Scientist: The target is the ribonuclease VapC3 from Methanocaldococcus, possibly just one domain of it, and the binder is a nanobody.

Target sequence: MDAVIDTSVIIEIFRGNKDTLYQICDYNCKITSITVFELYCGNLKENEMIMIDSLPKLNFDDKSSKIAGNIFKKLKKEGKIPSVKDLLIASIFY

Starting nanobody: DVQLQESGGGLVQAGGSLRLSCAASGSLSNFFVLGWWRQAPGKEREFVARIIFLGSAKLADSVKGRFTISIDSAENTLALQMNRLKPEDTAVYYCFAAFTGGYWGQGTQVTVSS

This is the structural model for those sequences.
């Protein structure tokens, strides 16, 4: 069973939280390229970088970019202003 | 601190097999990432194979179908089975383990002659 884990979950793993690790243990965990970006905004140790590199990725790509643009236009027409991060993440899964 | 020690390297003819082992001073089940990297002379260290917590394995494209990574829980060792070896596989092979800290072994030389 696949699961996407977010930045806060990864940070708890970096801190050595084994309860978090065991809670996700039955899943094929993946992270988005947006999460990779968020983690690299911080100061990463070598082991943390290797751990990030070891996780399977769901990338924001050309297809995701087009989906994100279309969702933005739809929400703007409805008078809504989405968080850019939430929009990009949502477009990966659409 | 965790100590990692590789063994099983050596000289082998192309087409042959070797099995590398990595022994750890602490339980291997304590790590999020376990794996093998290698470094050929004049090249950067490159990924070979890894297991993330609970058994999800990945191998580099260059070794898929030829190498297998596994954990022997009874012996507390990480293993790399290397089959159909090529001269291009010649390198020092390093064991790596990471969670809150990261640990490298000393390396074991694998030399594949043509």
């Amino acid at each position: 069973m696949d699961a996407v884990i977010d930045t806060s979950v990864i940070i708890e793993i970096f801190r050595g939280n084994k309860d978090t690790l065991y809670q996700i243990c039955d899943y094929n965990c993946k992270i988005t390229s947006i999460t990779v970006f968020e983690l690299y905004c911080g100061n990463l140790k070598e082991n943390e970088m290797i751990m990030i590199d070891s996780l399977p990725k769901l990338n924001f790509d050309d297809k995701s970019s087009k989906i994100a643009g279309n969702i933005f236009k739809k929400l703007k027409k409805e008078g809504k202003i989405p968080s850019v991060k939430d929009l990009l993440i949502a477009s990966i899964f659409y | 601190d965790v100590q990692l020690q590789e063994s099983g390297g050596g000289l082998v003819q192309a087409g042959g097999s070797l099995r590398l082992s990595c022994a750890a001073s602490g339980s291997l089940s304590n790590f999020f990432v376990l794996g093998w990297w290698r470094q050929a002379p004049g090249k950067e260290r490159e990924f070979v194979a890894r297991i993330i917590f609970l058994g999800s394995a990945k191998l580099a494209d260059s070794v898929k179908g030829r190498f297998t990574i596994s954990i022997d829980s009874a012996e507390n060792t990480l293993a790399l089975q290397m089959n159909r070896l090529k001269p291009e596989d010649t390198a020092v092979y390093y064991c790596f383990a990471a969670f809150t800290g990261g640990y490298w072994g000393q390396g074991t030389q694998v030399t594949v002659s043509s």

Where does the nanobody sit?

Colleague: On a largely helical surface, where the target's Ile13, Leu21, Ile50 and Met51 lie among polar residues such as Lys18, Asn47 and Ser54. Numbering is sequential along each chain, with no antibody scheme. Every structure and outcome here is a prediction, and none has been measured. Each round mutates the reference, meaning the best nanobody so far.

Scientist: What does L28I+F53L do?

Colleague: It comes out behind in the prediction. In the reference, CDR2's Phe53 rests against target Leu21, Tyr22 and Cys25, while CDR1's Leu28 has no lasting contact. Leucine offers less surface than a ring, but the variant cannot be placed reliably, so the cause is open.

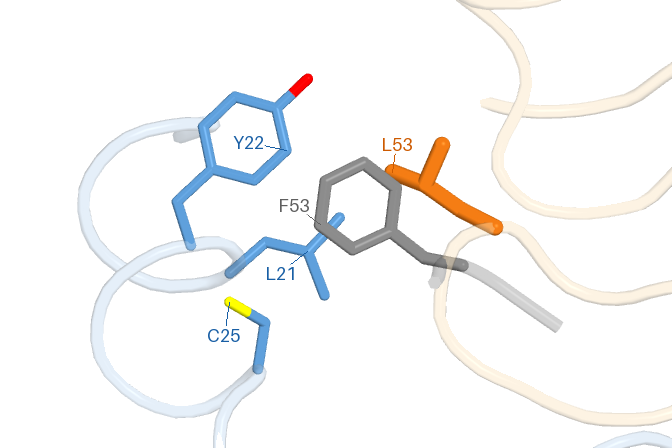
F53L beside target Leu21, Tyr22 and Cys25, with the old side chain gray, the new one orange and target residues blue. In every panel, a dashed line is a polar contact in that particular model; some don't hold up in repeat predictions, and the text doesn't count them.

Scientist: And L54I+G101E?

Colleague: Predicted affinity decreases. CDR2's Leu54 lies against target Cys25, and CDR3's Gly101 only grazes target Asn47. Isoleucine branches closer to the backbone and glutamate adds bulk and charge, but with no trustworthy pose, neither can be singled out.

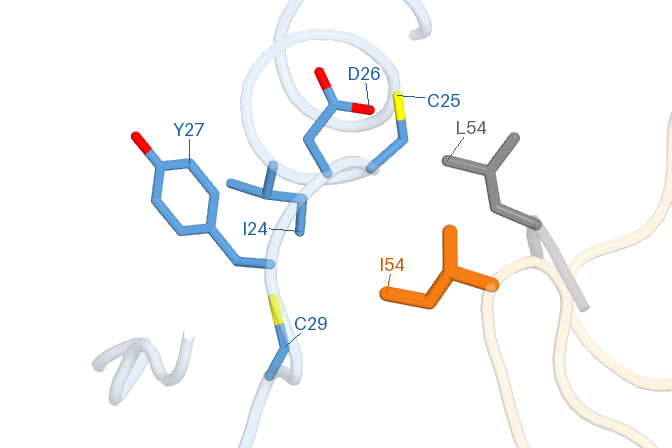
L54I near target Ile24, Cys25 and Asp26.

Scientist: How does F96V+G102D fare?

Colleague: It falls behind in the prediction, with its position uncertain. CDR3's Phe96 covers target Ile50, which valine may be too short to reach. Gly102 brushes target Asn47, and an aspartate there might be repelled by the target's nearby Glu46 and Glu48.

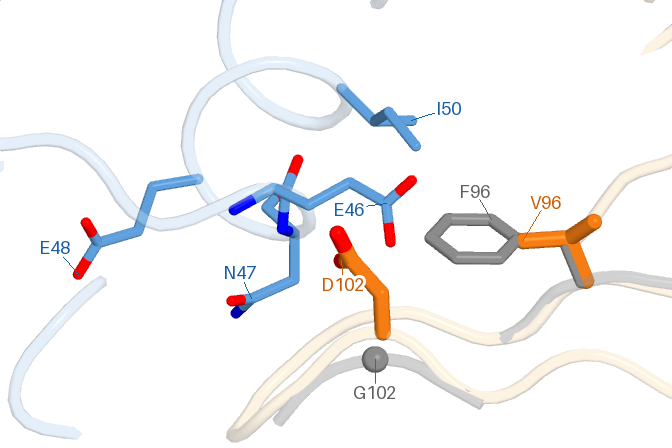
F96V+G102D laid onto the reference pose, near target Glu46, Asn47, Glu48 and Ile50.

Scientist: What about N30D+G102T?

Colleague: Predicted affinity is about unchanged. CDR1's Asn30 hydrogen-bonds to target Lys18, whereas Asp30 forms a salt bridge with it and a hydrogen bond to target Tyr22. Thr102 only skims the surface. Meanwhile, the binder's Trp37, Phe53 and Ala98 lose contact with target Ile50, Tyr22 and Met51 respectively, perhaps cancelling the polar gain. The reference stays.

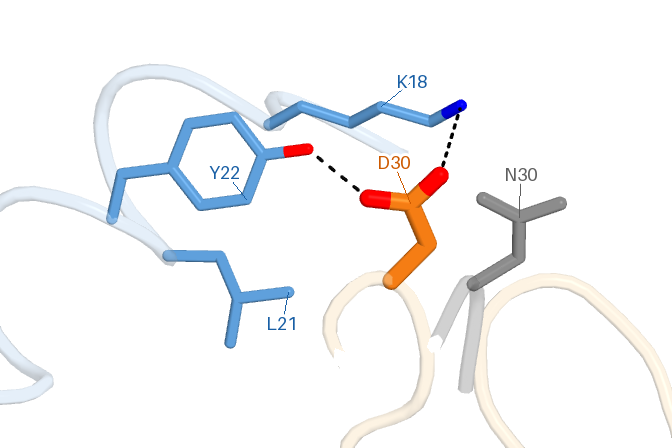
N30D with target Lys18, Leu21 and Tyr22.

Scientist: What happens with F32K+F99W?

Colleague: The pair comes out behind in the prediction, and no dependable pose emerges. CDR1's Phe32 nestles among target Ile13, Leu21, Met51 and Leu55, a greasy setting where a lysine's charge would be costly. CDR3's Phe99 meets target Ile13, Gly16, Lys18 and Leu21, and tryptophan may crowd that space.

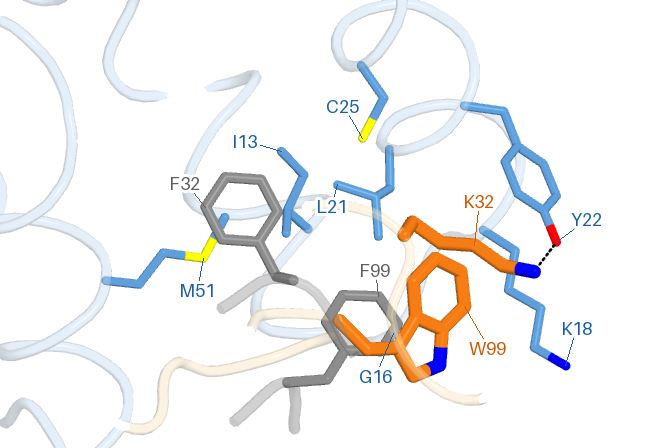
F99W and F32K near target Ile13, Gly16, Lys18, Leu21 and Met51.

Scientist: And F53V+G101D+G102P?

Colleague: Predicted affinity drops. Valine may not span the target's Leu21, Tyr22 and Cys25 as Phe53 does, and replacing both glycines near target Asn47 could restrict CDR3's backbone. Both are guesses, since the pose is unresolved.

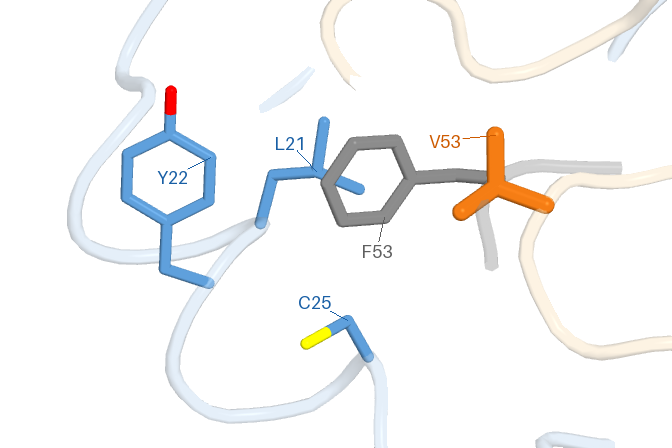
F53V beside target Leu21, Tyr22 and Cys25.

Scientist: How about N30Q+F53L+G102H?

Colleague: This comes out behind in the prediction. Glutamine lengthens the side chain that bonds to target Lys18, leucine removes the ring beside target Tyr22, and histidine adds bulk near target Asn47. No clear placement shows which matters.

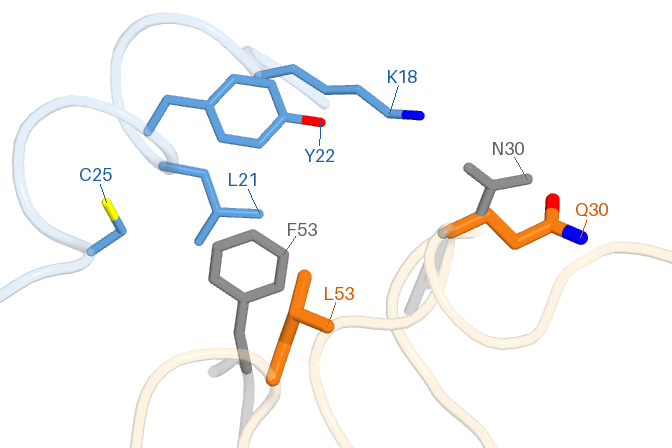
F53L and N30Q laid onto the reference pose, with target Lys18, Leu21, Tyr22 and Cys25.

Scientist: What does L54I+G101T+G102P give?

Colleague: A decrease in predicted affinity, with the pose in doubt. The side chain against target Cys25 changes shape, and CDR3 loses its flexible glycine pair. L54I and G102P each recur in losing variants, but neither is isolated.

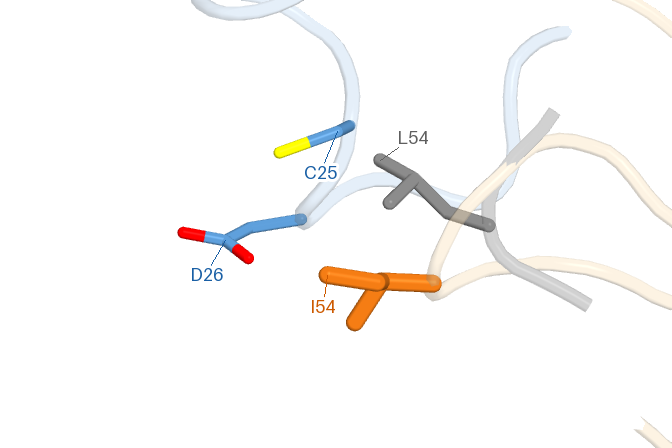
L54I next to target Cys25 and Asp26.

Scientist: And V33A+F53D+G101N?

Colleague: It lands behind in the prediction and lacks a convincing pose. Alanine trims CDR1's Val33, which touches target Met51 and Ser54, while aspartate puts a charge where Phe53 covers target Leu21 and Cys25. Both plausibly sacrifice hydrophobic contact, and the effect of Asn101 is unknown.

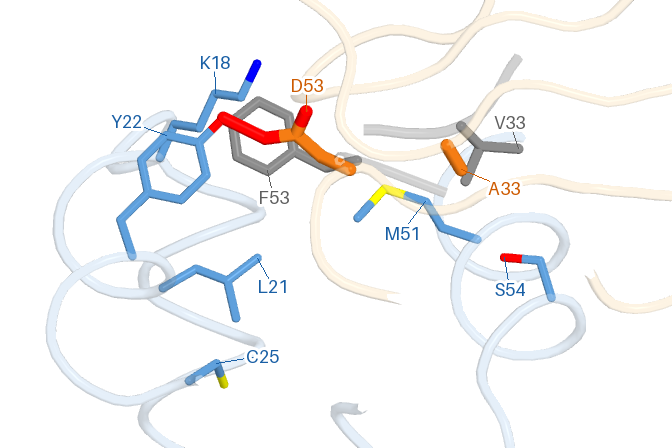
F53D and V33A near target Leu21, Tyr22, Cys25, Met51 and Ser54.

Scientist: What about V33D+R50K+F96I?

Colleague: Predicted affinity decreases. Aspartate brings charge toward target Met51, lysine may miss the hydrogen bond from CDR2's Arg50 to the backbone of target Ser54, and isoleucine replaces the ring on target Ile50. The variant's placement is too uncertain to confirm any of this.

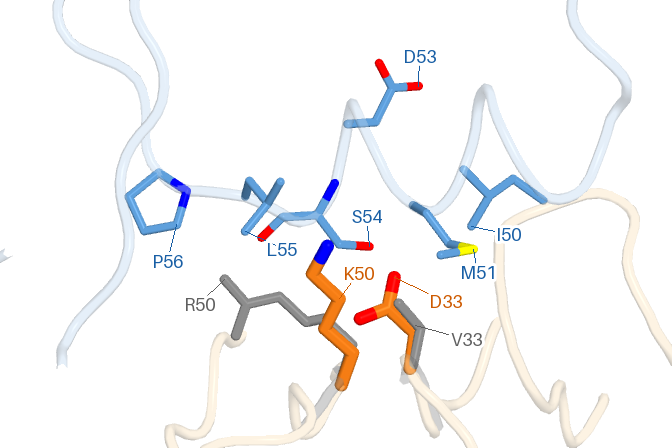
V33D and R50K laid onto the reference pose, near target Ile50, Met51, Asp53 and Ser54.

Scientist: How does F99M+G101K fare?

Colleague: It comes out ahead in the prediction and becomes the reference. Met99, flexible and nonpolar, keeps the packing on target Ile13, Gly16 and Leu21 and the backbone hydrogen bond to target Asn47, though it leaves target Lys18. Lys101 hardly touches target Asn47, and the binder's Ile52 loses target Ser54. These contacts don't explain the gain.

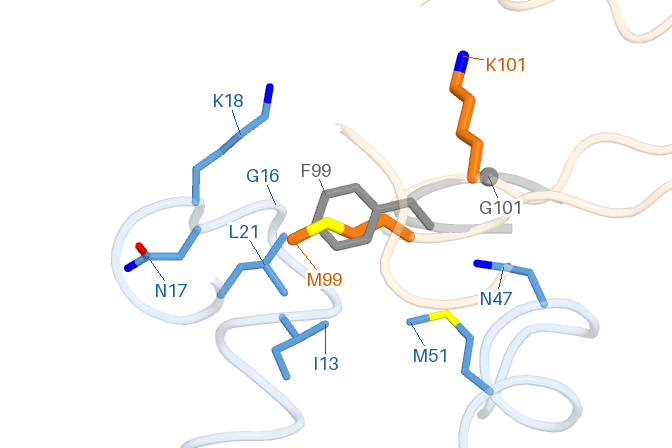
F99M+G101K with target Ile13, Gly16, Lys18, Leu21 and Asn47.

Scientist: What does N30D+G55R+A98V do?

Colleague: Predicted affinity decreases sharply. In the reference, Asn30 engages target Lys18, CDR2's Gly55 has no regular partner, and CDR3's Ala98 sits against target Met51. The variant adds charge at the first two and bulk at the third, but without a credible pose the loss is unexplained.

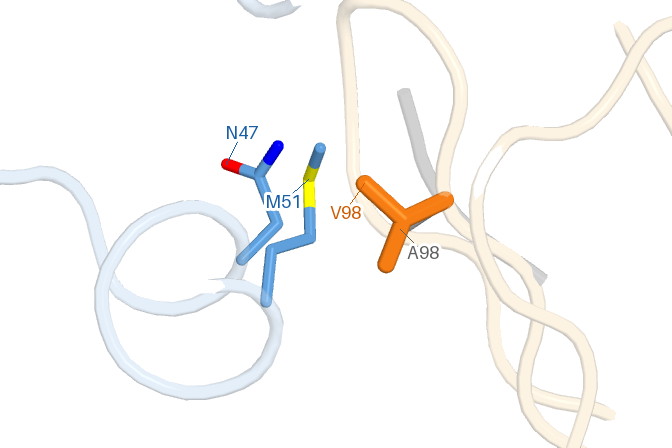
A98V laid onto the reference pose, beside target Asn47 and Met51.

Scientist: And N30D+F53L+G55R?

Colleague: That set comes out ahead in the prediction and is the new reference. Asp30 gains the salt bridge to target Lys18 and the hydrogen bond to target Tyr22. Leu53 shifts from the phenylalanine's patch to target Ile24, Cys25 and Cys29. Arg55 reaches new ground, lying along target Asp26 and Tyr27 and hydrogen-bonding to target Asn28, although the binder's Val33 loses its contacts. Each mutation also appears in a losing variant, so the combination seems to matter, perhaps because leucine and arginine together reseat CDR2.

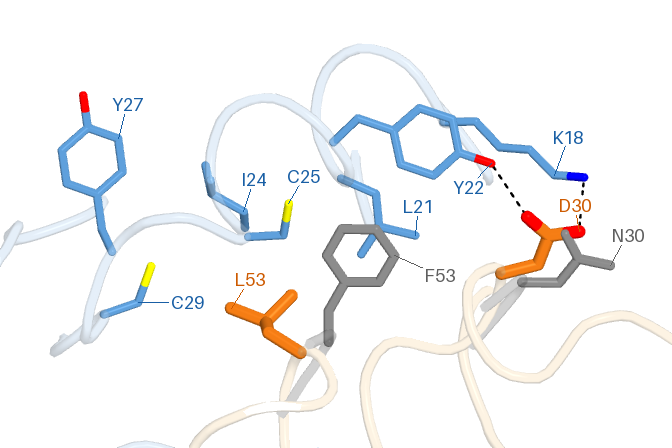
F53L and N30D with target Lys18, Tyr22, Ile24, Cys25 and Cys29.

Scientist: How about F32L+L53V+T100I?

Colleague: It comes out far behind in the prediction, with no settled pose. Smaller side chains could leave gaps where Phe32 meets target Ile13 and Met51, and where Leu53 meets target Ile24 and Cys29. Isoleucine also lacks the hydroxyl that CDR3's Thr100 offers to the backbone of target Phe14 and Gly16.

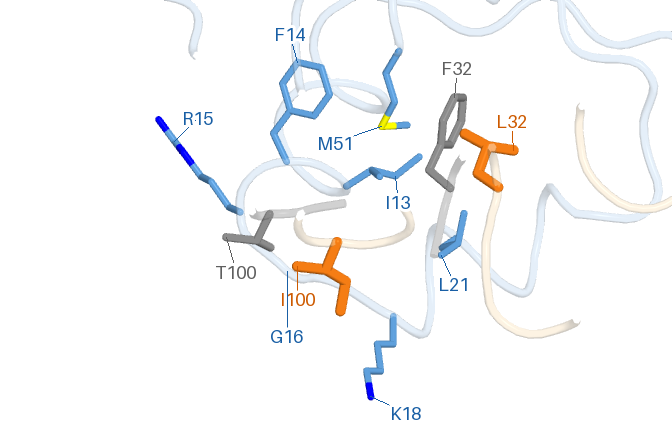
T100I and F32L near target Ile13, Phe14, Gly16, Leu21 and Met51.

Scientist: What happens with I52V+A98V+M99F?

Colleague: Predicted affinity increases greatly, and all three carry forward. Val98 contacts target Asn47 and Ile50, where alanine touched target Met51. Phe99 keeps methionine's partners with a more rigid side chain, and CDR2's Val52 keeps target Ser54 but releases target Leu55. The binder's Val33 regains target Met51, while its Trp37, Phe96 and Thr100 each shed some contact. A snugger CDR3 is plausible, but A98V also belongs to an earlier heavy loss, so context probably matters.

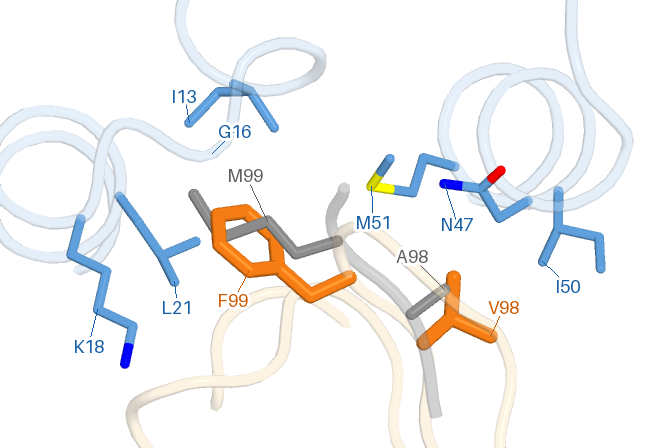
M99F and A98V with target Ile13, Gly16, Leu21, Asn47, Ile50 and Met51.

Scientist: And S29T+D30E+F32I?

Colleague: The variant falls well behind in the prediction, and its position is unclear. CDR1's Ser29 only brushes target Leu21 and Tyr22. Glutamate keeps Asp30's charge but may be too long to meet both target Lys18 and Tyr22. Isoleucine may underfill Phe32's hydrophobic site.

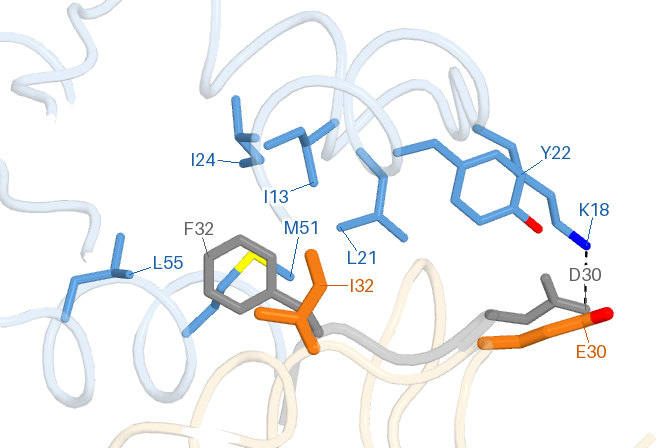
F32I and D30E near target Ile13, Lys18, Leu21, Tyr22 and Met51.

Scientist: What does D30G+L53F+R55G give?

Colleague: A large decrease in predicted affinity, with no reliable pose. The glycines remove the side chains behind the salt bridge to target Lys18 and the hydrogen bonds to target Tyr22, Tyr27 and Asn28. Phenylalanine may also fit poorly in Leu53's place beside target Ile24 and Cys29, though it works in the starting arrangement.

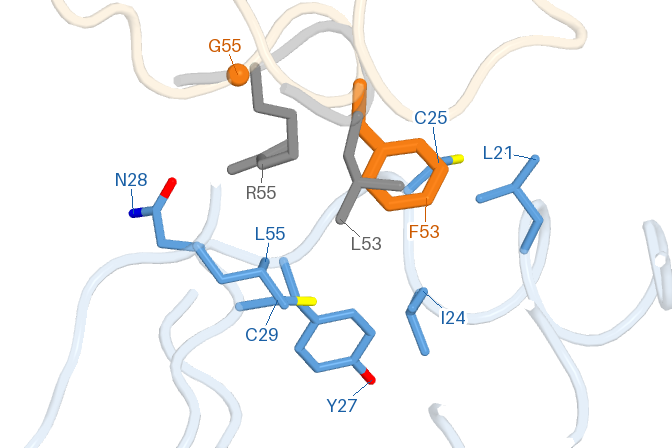
L53F and R55G near target Ile24, Cys25, Tyr27, Asn28 and Cys29.

Scientist: How about D30G+R55G+V98A?

Colleague: This comes out far behind in the prediction and cannot be positioned with confidence. The same polar side chains vanish, and alanine shortens the residue against target Asn47 and Ile50. Since Leu53 stays this time, the shared glycines are the natural suspects, individually or together.

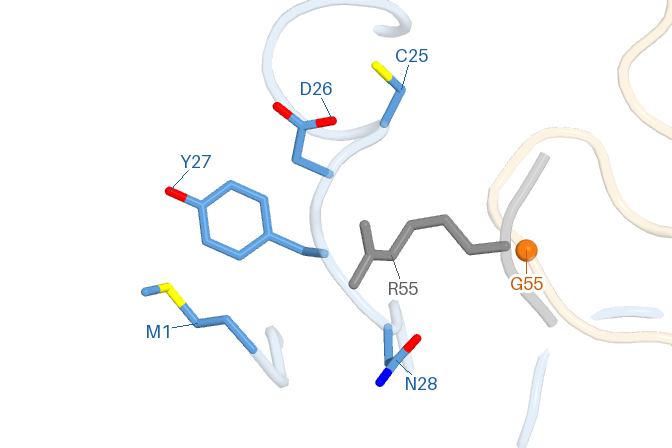
R55G beside target Cys25, Asp26, Tyr27 and Asn28.

Scientist: And K58Q+G102T?

Colleague: Predicted affinity increases, so both carry forward. CDR2's Lys58 has no persistent contact, whereas Gln58 hydrogen-bonds to the backbone of target Ser54, a job that suits an amide. Thr102 lightly touches target Asn47 and Ile50, where glycine had no stable contact. The new bond is the likelier explanation, though it is not isolated.

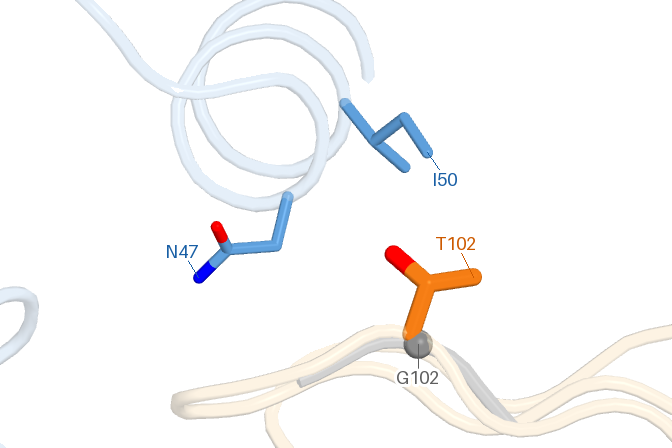
G102T near target Asn47 and Ile50.

Scientist: Which design is best overall?

Colleague: That one. It carries N30D+I52V+F53L+G55R+K58Q+A98V+G101K+G102T and comes out far ahead of the start in the prediction, with a confidently modelled interface.

Final nanobody: DVQLQESGGGLVQAGGSLRLSCAASGSLSDFFVLGWWRQAPGKEREFVARIVLLRSAQLADSVKGRFTISIDSAENTLALQMNRLKPEDTAVYYCFAVFTKTYWGQGTQVTVSS

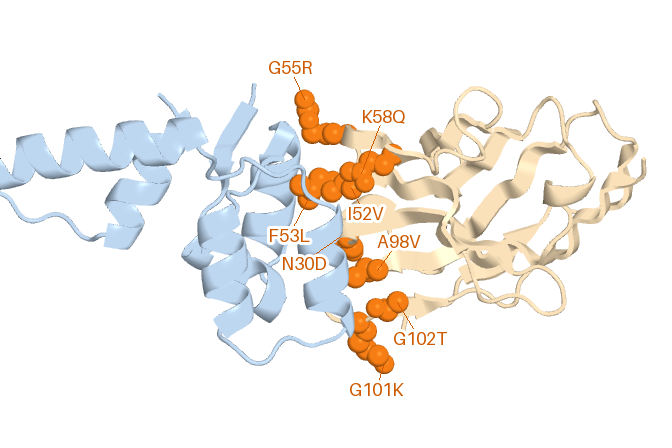
The final complex, with the target pale blue, the nanobody pale orange and side chains that differ from the start as orange spheres.

Scientist: So what does this target want from a binder?

Colleague: The predictions favor a hydrophobic center. Binder Phe32 and Phe99 share target Ile13 and Leu21, with methionine also workable at 99. Valines at 33 and 98 cover target Met51, the latter reaching target Ile50 too, and Leu53 meets target Ile24, Cys25 and Cys29.

Around that center, they favor well-placed polar groups: binder Asp30 for target Lys18 and Tyr22, Arg55 for target Tyr27 and Asn28, and Gln58 for the backbone of target Ser54. The binder's backbone at 99 and 100 hydrogen-bonds to target Asn47.

They disfavor variants that put charge on the hydrophobic contacts, replace Phe32, shrink position 53 to valine, or strip positions 30 and 55 to glycine together. Every round changes several residues, so these preferences belong to combinations, and a side chain that suits one set of neighbors may not suit another.